A glutamate in the target's first strand, flanked by a tyrosine and a pair of isoleucines, marked a site where charged and hydrophobic side chains lay side by side. The target was a RelE/ParE family toxin from a Bacteroidota type II toxin-antitoxin system, and the binder was a 122-residue nanobody, numbered sequentially along its chain. All structures and binding effects here were computed, and none was measured.

Target: MEYEIILHPEAEKEYLKACVWYEKKVVGLGHRFKNAVLEQLQLIKEKPEHYPVKKRNYRESNVDIFPYLVVYKVNKERGFIYIVSIFHTSKNPKKKYRT

Starting nanobody: QVQLQESGGGLVQAGDSLRLSCTTSGSPLSNYGMGWFRQAPGEEREFGASIGRLGLTYYADSVKGRFTISRDNAKNTVYLQMNSLKAEDTAVYYCAAVRSYRLTKLESYRYWGQGTQVTVSS

Predicted starting complex, target first:
Amino acid sequence: MEYEIILHPEAEKEYLKACVWYEKKVVGLGHRFKNAVLEQLQLIKEKPEHYPVKKRNYRESNVDIFPYLVVYKVNKERGFIYIVSIFHTSKNPKKKYRT
Amino acid sequence: QVQLQESGGGLVQAGDSLRLSCTTSGSPLSNYGMGWFRQAPGEEREFGASIGRLGLTYYADSVKGRFTISRDNAKNTVYLQMNSLKAEDTAVYYCAAVRSYRLTKLESYRYWGQGTQVTVSS
Repeated sequence: MEYEIILHPEAEKEYLKACVWYEKKVVGLGHRFKNAVLEQLQLIKEKPEHYPVKKRNYRESNVDIFPYLVVYKVNKERGFIYIVSIFHTSKNPKKKYRT
Repeated sequence: QVQLQESGGGLVQAGDSLRLSCTTSGSPLSNYGMGWFRQAPGEEREFGASIGRLGLTYYADSVKGRFTISRDNAKNTVYLQMNSLKAEDTAVYYCAAVRSYRLTKLESYRYWGQGTQVTVSS
């Protein structure tokens, strides 16, 4: 069984807000952003330790084409991946880790 | 409280396809992760497929590649497309809803439909 993805509630809000924002800029762009995030989440699910550890146990993976990072932790014991942030790279980097 | 109604079950031949639907009412589908579980006679209910609020999907090994779960939040409906059906797919299929993120665990699901029978003959 693959790892299960668990989204922090604030990461979900960030993601949905970004989807709306992109769709308002260009029709269909929110959809493209959604697909790019889902593709990245699928890659993380399949190989959770592929992407580098940046700080403590947090890992970061780029969302292709978009200026966003998926920030996550792996719980190998319980078989889940916790998505802490879907983070716009132009924002304050101290907010990435929700610490 | 969300309420769930399955439909689309029936009798089919091995190799056929069938699409199950699960319609939500009382609360928007968008609030939930959704799963399909199945129970053959004399057996425990088992995980089949699930789909999260973001659209990320999970499948039991026994159905991976043959079944596809999808959701249409605007229609408050979740679908299970079942292709290349086998006799061992014969079961009552239950739609279920969960507010947490543990989408493959039967014990996480709080809300259940009454089930729809799928029978696959040789």

Each design edited the template, meaning the best nanobody so far. The first template was the starting sequence, which had no reliable modelled position on the target.

## Design 1: R102L

R102L was predicted to have no real effect on binding. The CDR3 leucine formed a backbone hydrogen bond to target E4, a contact that needs no particular side chain. The template stayed unchanged.

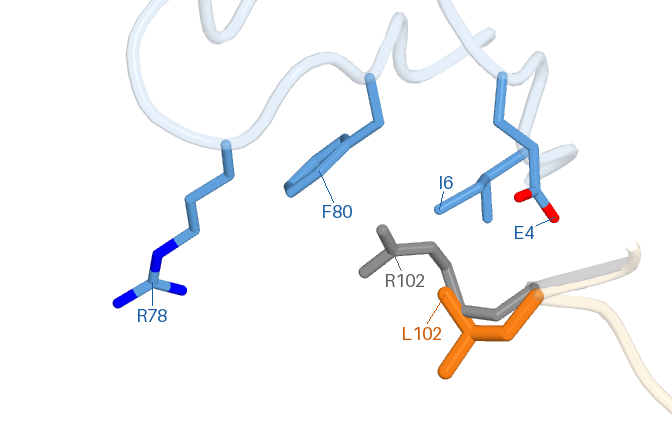
R102L near target E4, I6, R78 and F80, with the old side chain gray, the new one orange and target residues blue. Here and below, any dashes link polar atoms that lie close in one sampled model; a bond that most other predictions lack is treated as absent in the text.

## Design 2: R53I/L56A/R102D

The R53I/L56A/R102D variant was expected to lose affinity and was dropped. It removed a charge and shortened a side chain in CDR2, and reversed a charge in CDR3. Neither it nor the template docked reliably, so no contact explained the loss.

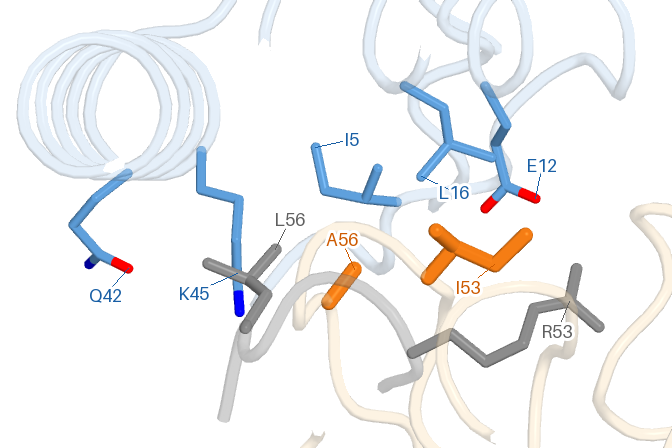
R53I and L56A with target I5, E12, L16, Q42 and K45.

## Design 3: Y101I

Y101I was evaluated, and the computed call was neutral. Trading an aromatic ring for a branched aliphatic side chain in CDR3 left the placement uncertain, and the template was kept.

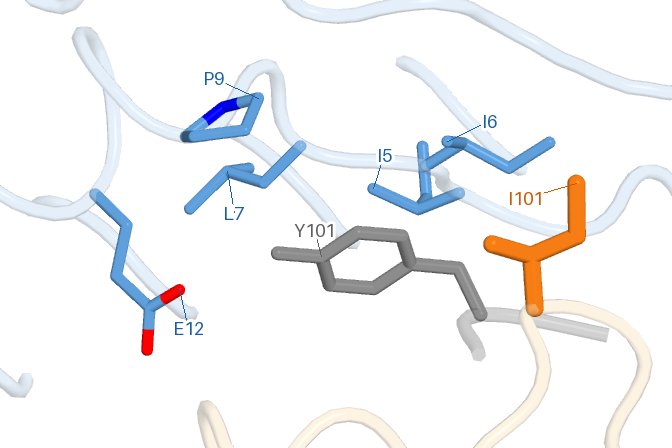
Y101I beside target I5, I6, L7, P9 and E12.

## Design 4: L54P/L103M

The L54P/L103M change seemed to hurt predicted binding and was discarded. Proline may have constrained CDR2, but there was no dependable complex to inspect, and the CDR3 methionine could also have contributed.

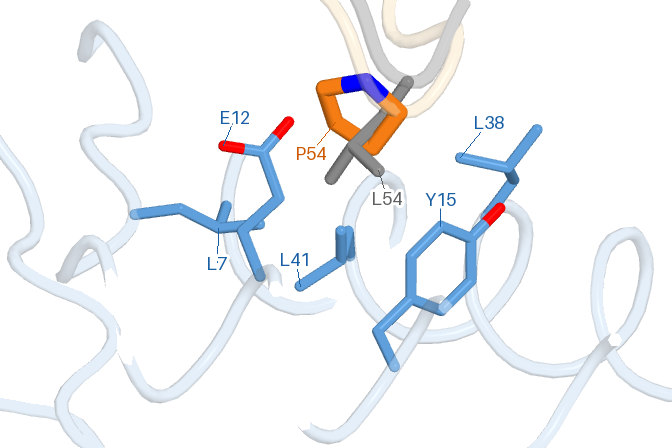
L54P among target L7, E12, Y15, L38 and L41.

## Design 5: Y58A

For Y58A, the prediction was unfavorable. The nanobody still had no settled position, so the contacts gave no reason, though the result suggested that this CDR2 ring was useful. Tyrosine stayed.

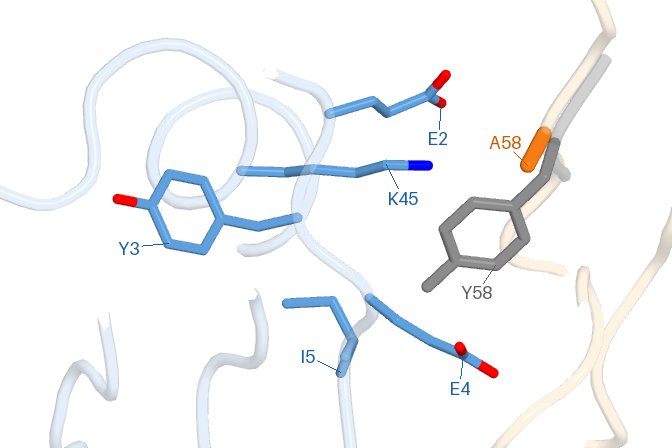
Y58A with target E2, Y3, E4, I5 and K45.

## Design 6: T57N

The T57N variant was expected to keep about the template's affinity. The CDR2 asparagine made a backbone hydrogen bond to target K45, which threonine could presumably make as well. The edit was not adopted.

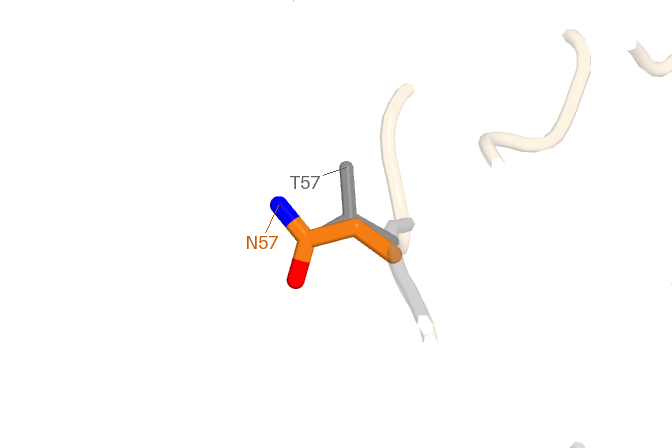
T57N, with no target residue near enough to draw.

## Design 7: R53W

R53W received a neutral call for predicted binding. The CDR2 tryptophan only grazed target E12, a carboxylate that offers little to a large hydrophobic ring. Arginine was retained.

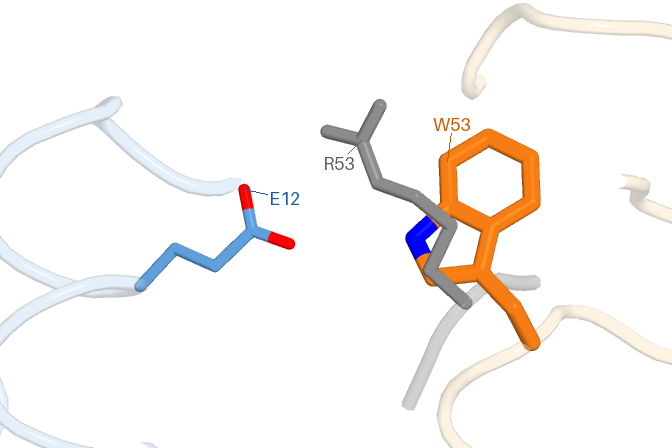
R53W next to target E12.

## Design 8: Y101Q/T104Y

The Y101Q/T104Y change seemed to help predicted binding greatly, and it became the template. The nanobody now docked convincingly. In CDR3, Q101 lay against target I6 and L7 and hydrogen-bonded to the L7 backbone. Y104 covered target M1, E2 and E4 and hydrogen-bonded to the E2 backbone.

Both side chains combine a packing surface with a polar tip, which probably suited the exposed backbone along this strand. Their separate shares were unresolved.

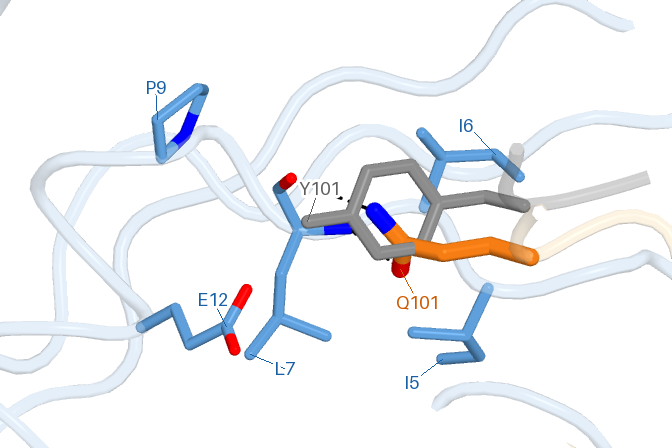
Y101Q against target I5, I6, L7, P9 and E12.

## Design 9: L56S

For L56S, the computed effect was strongly unfavorable. The CDR2 leucine had rested on target I5, and with serine the defined binding position disappeared. A small polar residue apparently could not cover that hydrophobic surface, so leucine stayed.

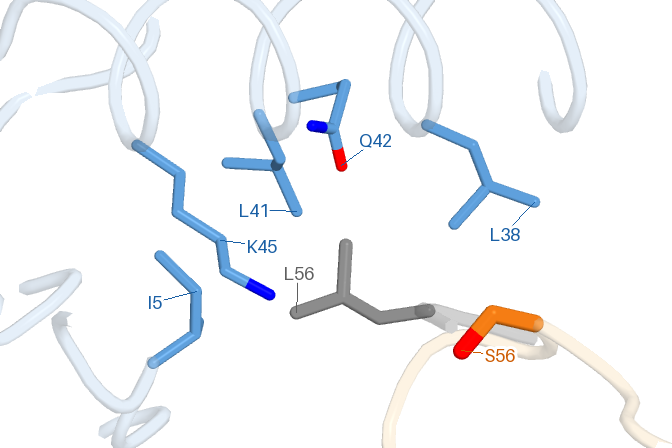
L56S facing target I5, L38, L41, Q42 and K45.

## Design 10: L103I

The L103I variant was predicted to hold roughly the same affinity and was not carried forward. Both residues hydrogen-bonded to target E4 through the backbone, which likely made side-chain branching unimportant. Binder Y104 added its own backbone bond to E4, without evident benefit.

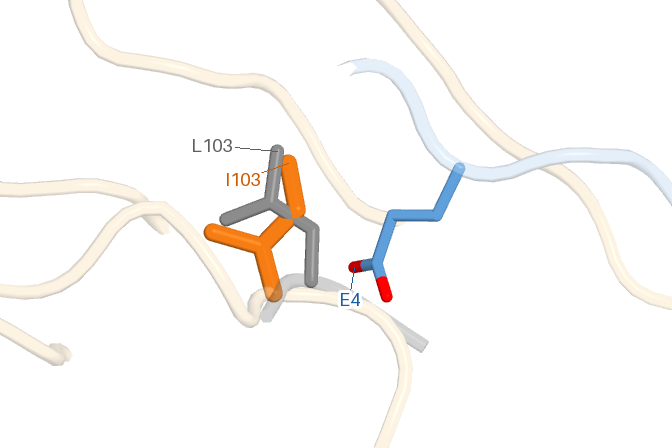
L103I beside target E4.

## Design 11: P28S/L56M/S108N

P28S/L56M/S108N was evaluated as favorable for predicted binding and became the template. Where leucine had touched target I5, M56 also reached target L38, L41 and K45. Binder R102 gained packing on target I6, while binder Q101 lost its packing on target L7.

The long, flexible methionine plausibly filled the space between strand and helix. Positions 28 in CDR1 and 108 in CDR3 had no lasting target contact before or after, but indirect effects could not be excluded.

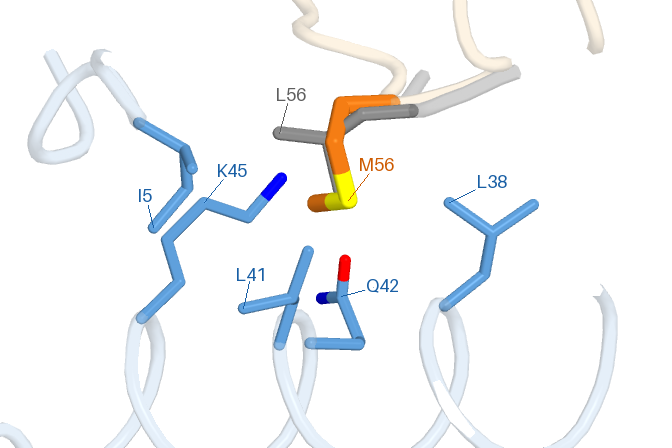
L56M with target I5, L38, L41, Q42 and K45.

## Design 12: Q101E/R102G/Y104F

The Q101E/R102G/Y104F change seemed to hurt modelled binding badly and was rejected. E101 packed on target I6 and F80 but lost the bond to the L7 backbone. G102 gave up arginine's packing and its salt bridge with target E4, making only a backbone bond there. F104 touched target E2 alone, without tyrosine's hydrogen bonds.

New packing by binder Y58 on target E2 and binder L103 on target E4 did not compensate. The combined loss of polar contacts was a likely cause.

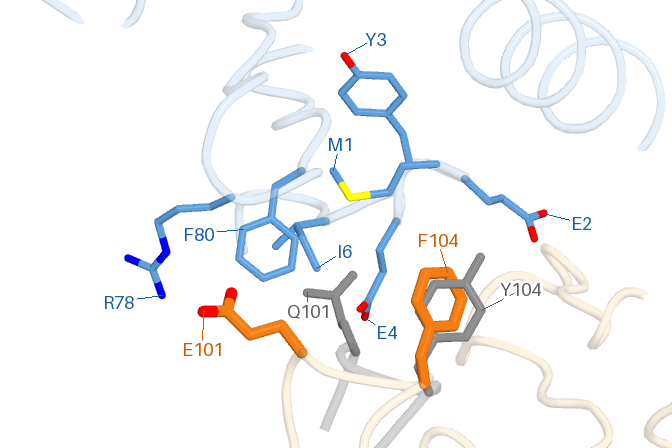
Y104F and Q101E with target M1, E2, Y3, E4, I6, R78 and F80.

## Design 13: R102L/Y104D

For R102L/Y104D, the prediction was strongly unfavorable. The nanobody no longer docked reliably, and the template stood. Leucine could not replace the salt bridge to target E4, and aspartate probably brought negative charge close to target E2 and E4. R102L had been neutral earlier, but only in a template that was already poorly placed.

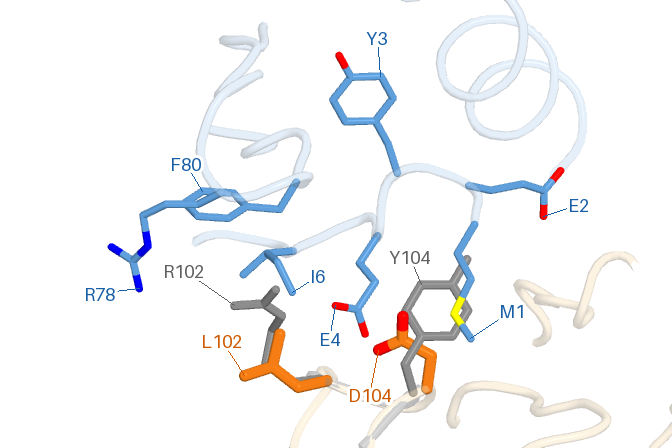
R102L and Y104D laid onto the template's pose, near target M1, E2, Y3, E4, I6, R78 and F80.

## Design 14: M56L/Q101Y/Y104T

The M56L/Q101Y/Y104T variant was expected to lose much affinity and was dropped. It restored three starting residues. L56 packed on target I5, L41 and Q42 but missed L38 and K45. Y101 hydrogen-bonded to target E12 instead of the L7 backbone, and T104 held target E4 but left M1 and E2.

Binder L54 also lost its packing on target E12, and binder R102 on target I6, although binder Y58 gained target E2. The result supported the earlier edits as a group.

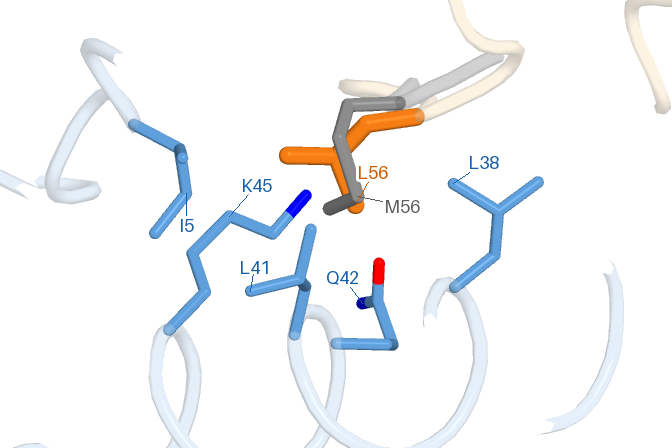
M56L among target I5, L38, L41, Q42 and K45.

## Design 15: L54I

L54I was evaluated, and the computed call was favorable. The CDR2 isoleucine kept leucine's contacts with target L7, E12 and Y15 and added L38. With size unchanged, the shifted branch apparently fitted this largely hydrophobic patch better. This design became the template.

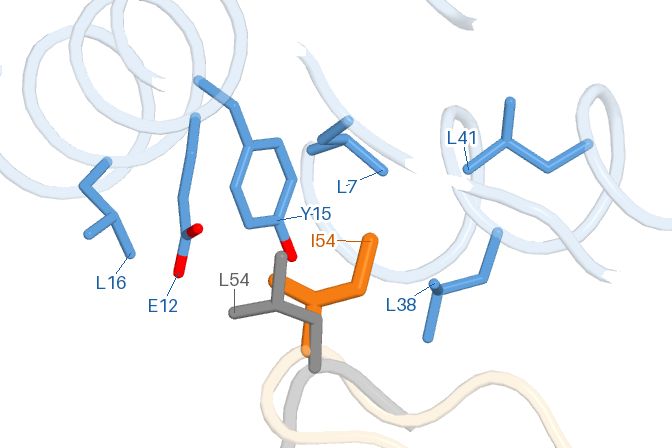
L54I with target L7, E12, Y15, L16, L38 and L41.

## Design 16: I54V/Y58K

The I54V/Y58K change seemed to hurt predicted binding severely and was discarded. No trustworthy complex remained. Y58 had packed on target E4 and K45 and hydrogen-bonded to the I5 backbone. Lysine removed that ring and may have been repelled by K45, while valine may have underfilled the patch at target L7, Y15 and L38. Either could have been responsible.

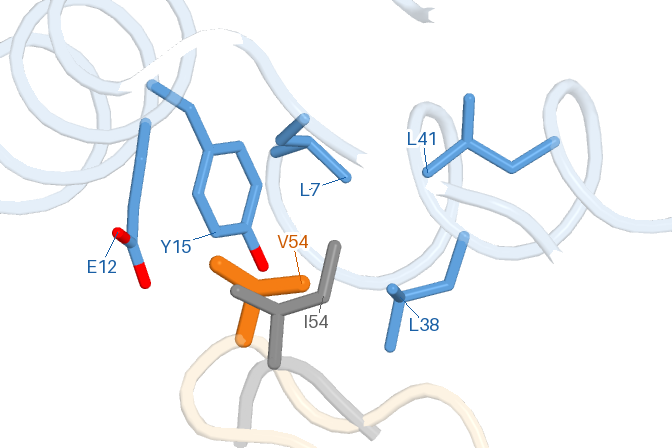
I54V near target L7, E12, Y15, L38 and L41.

## Design 17: Y104P

For Y104P, the modelled effect was strongly unfavorable, and tyrosine stayed. The nanobody lost its defined position, along with this residue's contacts to target M1, E2 and E4. Proline lacks a backbone NH and restricts loop shape, so it probably disrupted the backbone bond to E4.

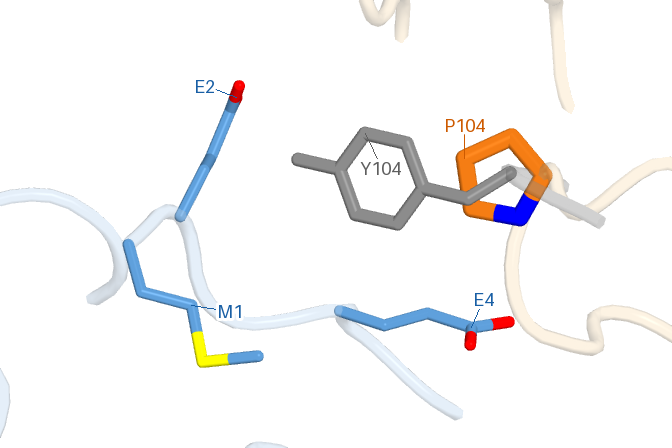
Y104P beside target M1, E2 and E4.

## Design 18: Y104L

The Y104L variant was predicted to keep about the same affinity, so the template stood. Leucine retained packing on target E2 and E4 and the backbone bond to E4. It lost the M1 contact and the hydrogen bond to E2, suggesting that bulk and an ordinary backbone mattered more than tyrosine's hydroxyl.

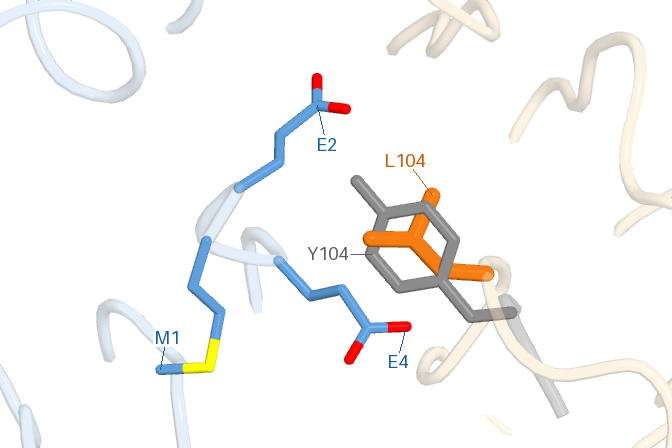
Y104L against target M1, E2 and E4.

## What the target wanted

The best nanobody was design 15, carrying P28S/L54I/L56M/Q101 in place of tyrosine, together with T104Y/S108N. It had a confidently modelled interface and far better predicted binding than the start.

Final nanobody: QVQLQESGGGLVQAGDSLRLSCTTSGSSLSNYGMGWFRQAPGEEREFGASIGRIGMTYYADSVKGRFTISRDNAKNTVYLQMNSLKAEDTAVYYCAAVRSQRLYKLENYRYWGQGTQVTVSS

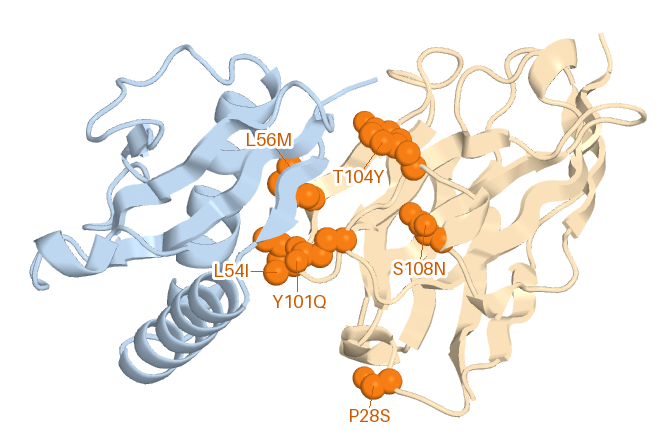
The final complex, with the target pale blue, the binder pale orange and side chains that differ from the start as orange spheres.

In CDR2, the predictions favored hydrophobic side chains between the target's first strand and its helices: isoleucine at 54 against L7, Y15 and L38, and methionine at 56 against I5, L38 and L41. They also favored keeping Y58 at the target's I5 backbone. Binder R53 formed a salt bridge with target E12 and binder T57 a backbone bond to target K45, though neither side chain was shown to be necessary.

In CDR3, the predictions favored glutamine at 101 for the target's L7 backbone and arginine at 102 for target E4, despite the like charge of nearby target R78. Both preferences rested on combined edits. Position 103 worked through its backbone and accepted leucine or isoleucine, while 104 accepted a bulky, uncharged tyrosine or leucine.

The predictions argued against serine at 56, alanine at 58 and proline at 104. Less certainly, they disfavored valine or proline at 54, lysine at 58, and acidic CDR3 residues facing the target's glutamate-rich N terminus.